Target, a bAvd-like domain-containing protein (possibly just one domain of it): METEKPKYILLEKTKSLYTMLQPHLDQFPKTAKFTLRARIENTLLDVIKALITQNYAHTDDERKKYVLEAIANAHLLRVLLQQAIIFRYIPYTHGQEIFGLTNQITAIATARYKNLAGEKNEIPPEQDICEMQAIPTQTNEIPAAKNEAISK

Starting design, a 64-residue minibinder: SIEEMIKDTESDIKFYTQQIKKIMENGVDVNDDDAVSDAIAGIKFSKEQIKNLGIRLKLLKQLL

The two are predicted to dock like this:
């Protein structure tokens, strides 16, 4: 019943992306295994490392640094995954879930960065980049007065 | 084809709907600011994607 504490969503989604990618990376041609495949895998592991490392930071400023590093690597990861789609190493239909999860990870990390910066900081540079590269974005606005998204 | 685009859009809506359900099933420690922030941001992102995909779906169906 209360066997385990809720998992951190950001890290869980990043680990899920790693698992989701493995069968696709296995289908890369041999010539790409030490270049694009390795870059994708290492960049995703760098996101995971930064997210874990920020848990050990002593200050919010240090945490902000590692969260920003995770955001930057998530953006690089998206660029590398776009190349994999272009080269047809990943089928376009499977790419949509992969990008959906990648963009979600970036959005969650950006929100954590914003909270560490005190919300009054309007311009986390990475937040702008993150939001522009998602599927057709618009305002990530507030769950209005309904308040149901969390409490349910 | 437009039919394929409709199928893809519906599939994406399902994907984001499932992401919201996973977050709600995971629960959250309300005293943990990181957990609360992650849950809010994740639900907000997925709701926005569903909204945009719904608009796209409506437009695609009008082209049939």
């Amino acid at each position: 019943m209360e066997t385990e504490k809720p998992k951190y969503i950001l890290l869980e989604k990043t680990k899920s992306l790693y698992t989701m990618l493995q069968p696709h990376l296995d289908q890369f041609p041999k010539t790409a295994k030490f270049t694009l495949r390795a870059r994708i895998e290492n960049t995703l592991l760098d996101v995971i490392k930064a997210l874990i490392t920020q848990n050990y930071a002593h200050t919010d400023d240090e945490r902000k640094k590692y969260v920003l590093e995770a955001i930057a690597n998530a953006h690089l990861l998206r660029v590398l995954l776009q190349q994999a789609i272009i080269f047809r190493y990943i089928p376009y239909t499977h790419g949509q879930e992969i990008f959906g999860l990648t963009n979600q990870i970036t959005a969650i990390a950006t929100a954590r960065y914003k909270n560490l910066a005190g919300e009054k900081n309007e311009i986390p540079p990475e937040q702008d980049i993150c939001e522009m590269q998602a599927i057709p974005t618009q305002t990530n606005e507030i769950p209005a007065a309904k308040n149901e998204a969390i409490s349910k | 084809s437009i039919e394929e685009m409709i199928k893809d859009t519906e599939s994406d809506i399902k994907f984001y709907t499932q992401q919201i359900k996973k977050i709600m099933e995971n629960g959250v420690d309300v005293n943990d600011d990181d957990a609360v922030s992650d849950a809010i941001a994740g639900i907000k992102f997925s709701k926005e994607q569903i909204k945009n995909l719904g608009i796209r779906l409506k437009l695609l169906k009008q082209l049939l």

The site lay mostly on the target's helices, taking in I9, L10 and K13, the stretch from Q96 to L116, and R63, along with the loop residues P6 to Y8. The binder's first helix rested F15 and Y16 near target G100 and reached target K13 with Q19 and I23. Its second helix laid A41 and F45 against the target surface from N103 to I108, while D34 and D38 formed salt bridges with target R63 and R112. All the structures and outcomes here are a model's predictions, plausible but never checked by experiment.

The first trial was D38->K, in the binder's second helix. Besides pairing with target R112, the aspartate had packed against I108 and hydrogen-bonded to the backbone of L10. The modelled interface deteriorated sharply, and the binder could no longer be placed reliably. Lysine probably replaced an attraction to the arginine with repulsion, and it could not accept a backbone hydrogen bond.

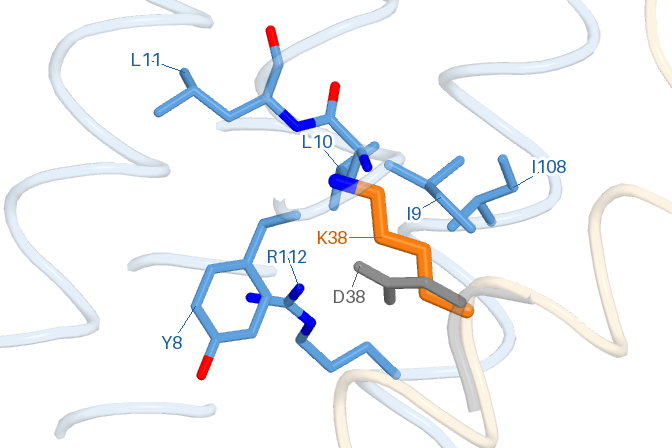
D38->K laid onto the earlier pose near target L10, I108 and R112, with the old side chain gray, the new one orange and target residues blue. Dashes in these pictures mark polar contacts in a single prediction; the description keeps to bonds found in a majority of the models.

Next came S37->Y, one position earlier, where the serine only grazed target A111, R112 and N115. By the model, this variant was far less likely to bind. No dependable pose emerged, perhaps because a large, rigid ring did not fit so close to the target helix.

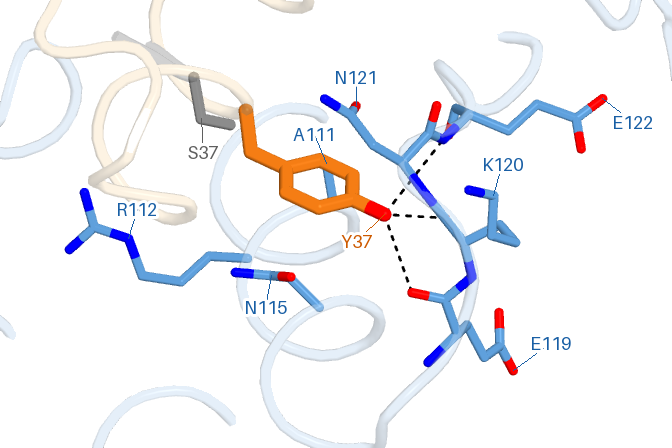
S37->Y with target A111, R112 and N115.

Y16->L replaced a first-helix tyrosine that lay on target G100. The modelled interface was much poorer, with no convincing placement. Glycine leaves an open patch on a helix that a flat ring can cover, and the shorter, branched leucine presumably covered it badly.

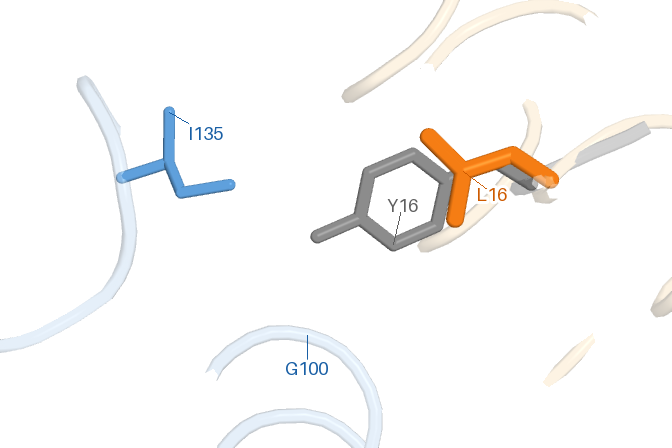
Y16->L laid onto the earlier pose, with target G100 and I135.

D38->E kept the charge of the binder residue that met target L10, I108 and R112, but added a methylene. The model rated binding far less likely and settled on no clear pose. Charge alone was evidently not enough, which suggests that aspartate's short reach positioned the carboxylate between the backbone and the arginine.

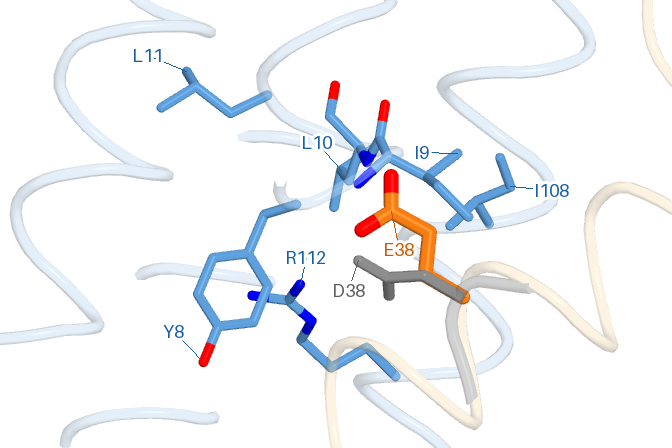
D38->E laid onto the earlier pose, among target L10, I108 and R112.

V30->K changed a valine in the binder's connecting loop that had no consistent contact with the target. The modelled interface improved, and this variant became the current lead. The lysine packed against target E126, and as the pose shifted, binder F15 picked up target L101 and binder I40 picked up I123. A long, positive side chain beside a glutamate may have helped, though so may the extra packing.

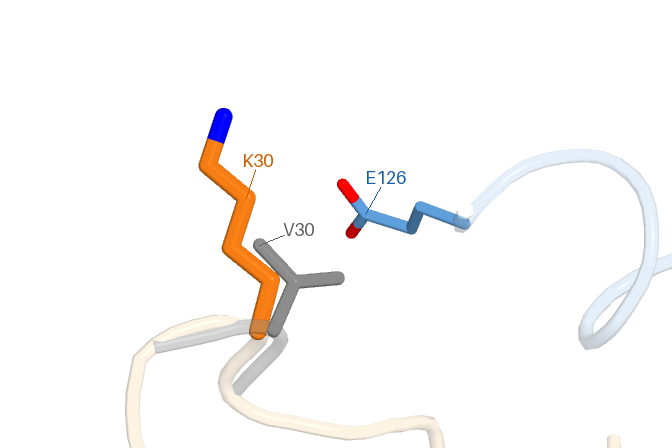
V30->K near target E126, with the old binder laid onto the new pose.

On that background, D33->K reversed a charge near the start of the second helix, where the aspartate just brushed target N115. The predicted chance of binding stayed about level, so the current lead was kept. The lysine found no lasting partner, while binder S37 gained a hydrogen bond to N115 in a shifted pose. This peripheral charge seemed to matter little.

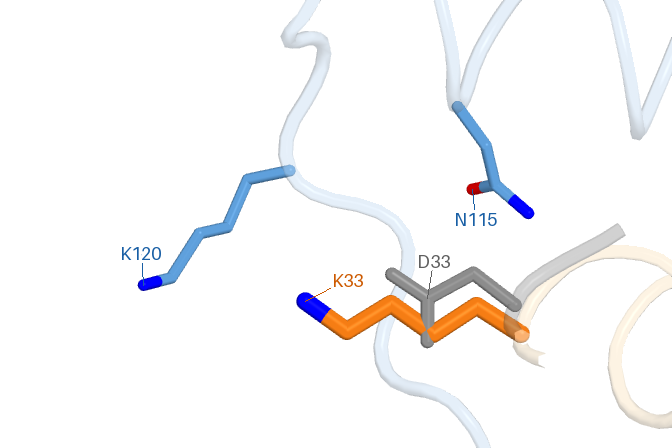
D33->K with target N115 and K120.

D38->K was then tried on the current lead, in which the aspartate still packed on target I108 and paired with R112. Once again the modelled interface deteriorated severely. There was no trustworthy pose, so K30 had apparently done nothing to offset the loss of that salt bridge.

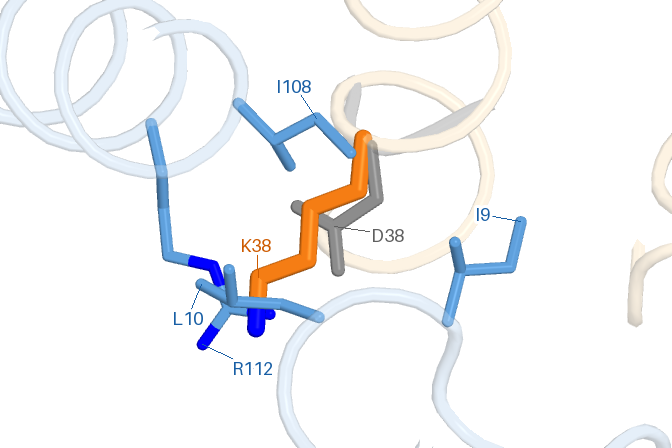
D38->K laid onto the earlier design's pose, beside target I108 and R112.

A41->V enlarged a second-helix residue that sat against target I108. The variant was less likely to bind, by the model, and was dropped. Valine touched A107 and A111 as well as I108, but the binder moved. Its F15 gained target M20 and lost G100, its Q19 came off Q104, and its D32 stopped packing on Y8. The branched side chain probably acted as a wedge where alanine had let the helices lie close.

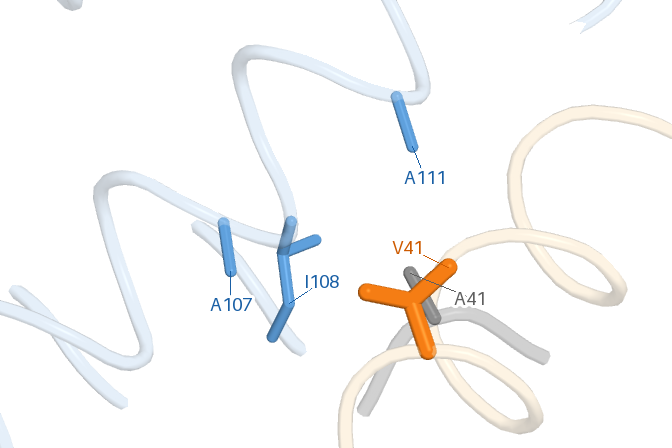
A41->V against target A107, I108 and A111.

S37->Q revisited the serine that lightly touched target A111, R112, N115 and now N121. The modelled interface was essentially as good as before, and the serine stayed. Glutamine only skimmed N115. The shifted binder gained contacts with target Q96, M132 and Q133 but lost others with K7, G100 and R112. Unlike tyrosine, a flexible, neutral side chain could presumably bend out of the way.

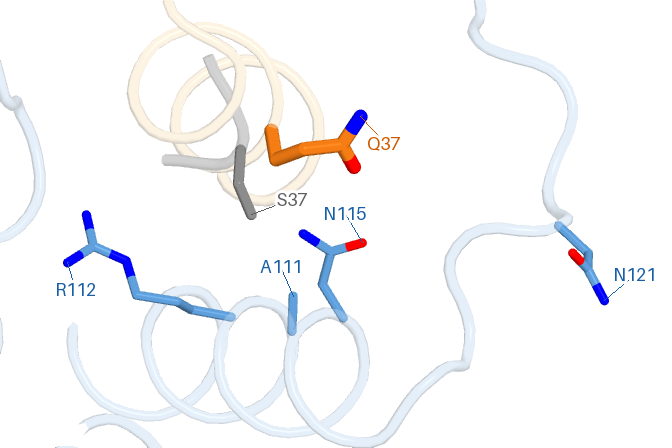
S37->Q with target A111, R112, N115 and N121.

In the binder's loop, D29->K replaced an aspartate that made only glancing contact with target P6. Binding became less likely in the model. The lysine held no contact of its own, binder N26 lost both P6 and its hydrogen bond to the K7 backbone, and binder D32 no longer packed on Y8. A positive charge near target K7 may have unsettled this end of the interface.

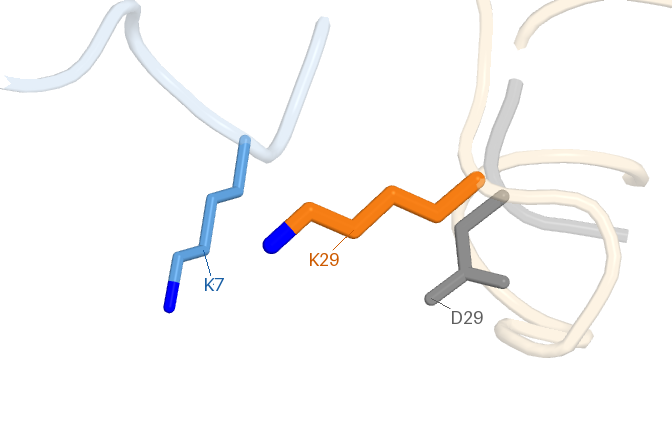
D29->K near target K7.

R56->Q altered a residue far along the second helix with no regular target contact. The model saw little difference, and the substitution was not kept. Glutamine also stayed clear of the target, and the shifted pose traded some contacts for others around target P6 to K13 and lost one at Q104. A neutral result was reasonable for a position outside the interface.

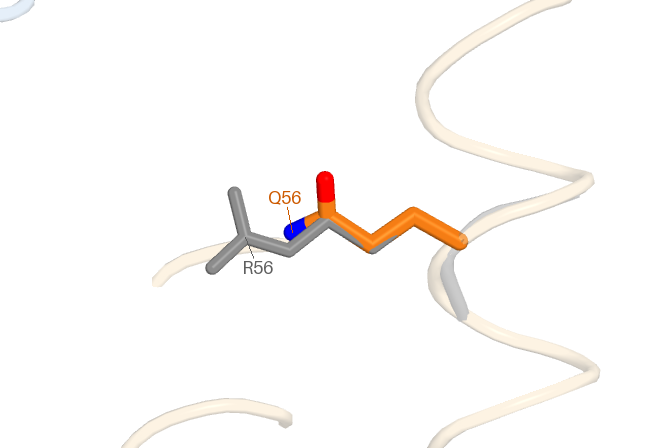
R56->Q with the old binder laid onto the new pose and no target residue close enough to draw.

S37->D put an acid in place of the serine at the edge of target A111, R112, N115 and N121. Despite the nearby arginine, the modelled interface deteriorated drastically. No reliable pose was left to explain why. One possibility is that another negative charge beside binder D33, D34 and D38 disturbed the helix or its existing salt bridges, a problem neutral glutamine would have avoided.

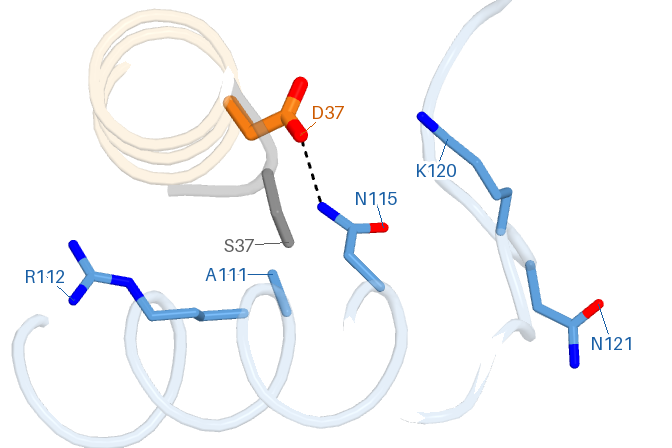
S37->D with target A111, R112, N115 and N121.

T17->Y placed a ring on the first helix, where threonine had no stable contact with the target. The design was about as likely to bind as before, by the model, and the current lead stood. Tyrosine reached target I135 in a shifted pose, but this contact at the margin of the site seemed to add little.

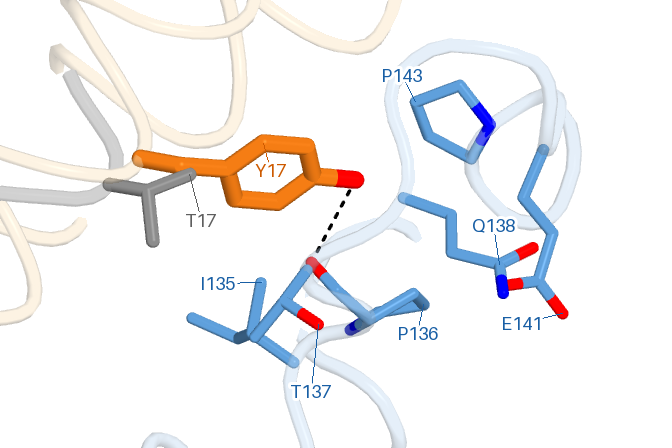
T17->Y beside the target stretch that includes I135, P136 and T137.

K22->E reversed the charge of a first-helix lysine that made no sustained target contact. The model judged the variant more likely to bind, and it took over as the current lead. The glutamate had no direct partner either, but the pose moved and binder Q19 gained a hydrogen bond to target Q104. The contacts do not fully explain the gain, though an acid may have suited a region bearing target K7 and K13.

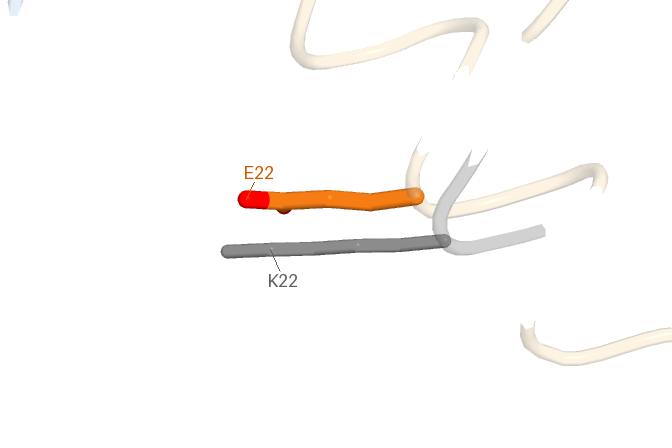
K22->E, with no target residue near enough to be drawn.

K44->R exchanged one base for another in the second helix, where the lysine hydrogen-bonded to the backbone of target E122. The modelled interface held roughly steady, and lysine was retained. Arginine made no persistent contact in the shifted pose, which suggests that the hydrogen bond had contributed little.

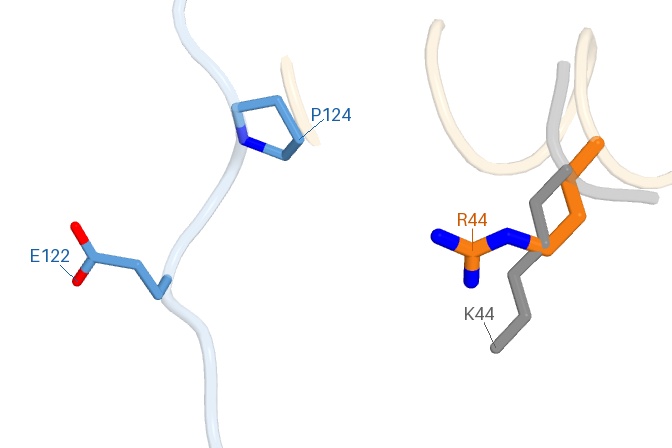
K44->R with target E122 and P124.

S46->N lengthened a second-helix residue that only just reached target Q104. This improved the modelled interface, and the variant became the current lead, carrying K30 and E22 with it. With a shift in pose, the asparagine hydrogen-bonded to Q104. Its amide probably spanned a gap that the serine hydroxyl could not.

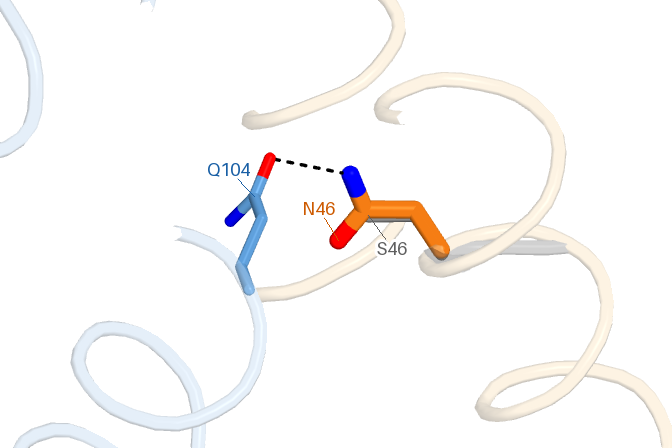
S46->N beside target Q104, with the old binder laid onto the new pose.

D32->E extended the loop aspartate that both packed against target Y8 and hydrogen-bonded to it. By the model, binding was much less likely. Glutamate lost Y8 and merely brushed K7, and the displaced binder also lost the contacts of its N26 with target K7 and its D12 with Q96. As at position 38, the acid's length appeared to matter even when its charge was preserved.

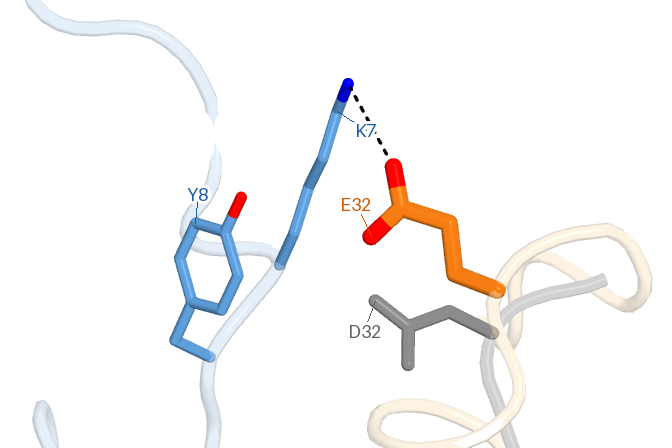
D32->E with target K7 and Y8.

The best design overall combined V30->K, K22->E and S46->N. It had a confidently predicted interface and was far more likely to bind than the starting design, by the model.

Final design: SIEEMIKDTESDIKFYTQQIKEIMENGVDKNDDDAVSDAIAGIKFNKEQIKNLGIRLKLLKQLL

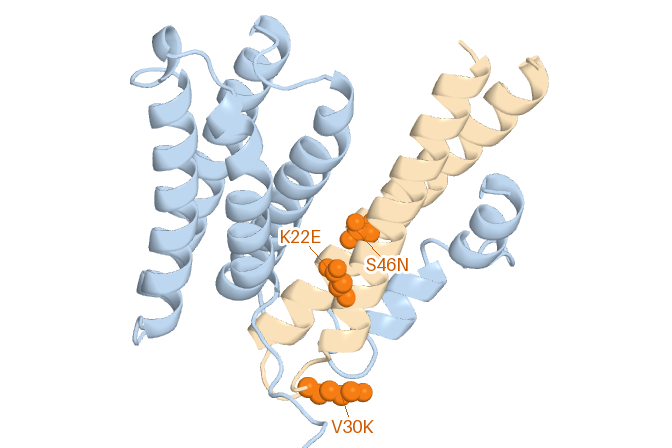
The whole final complex, with the target pale blue, the binder pale orange and the side chains that differ from the start as orange spheres.

For this target, the predictions favored short acids at binder positions 32 and 38, one holding target Y8 and the other pairing with R112 beside I108. They also favored an aromatic ring at 16 over target G100, a small alanine at 41 against I108, and an asparagine at 46 to join binder Q19 in hydrogen bonding to Q104. Binder F15, I23, N26, D34 and F45 carried much of the remaining interface, although no substitutions tested them. Outside the core, lysine at 30 and glutamate at 22 helped in the model, even though neither held a steady target contact in the final complex.

The predictions went against lengthening D32 or D38, putting a positive charge at 29 or 38, replacing Y16 with leucine, and adding branched bulk at 41. Position 37 accepted neutral serine or glutamine but not tyrosine or aspartate, while the substitutions tried at 17, 33, 44 and 56 made little predicted difference.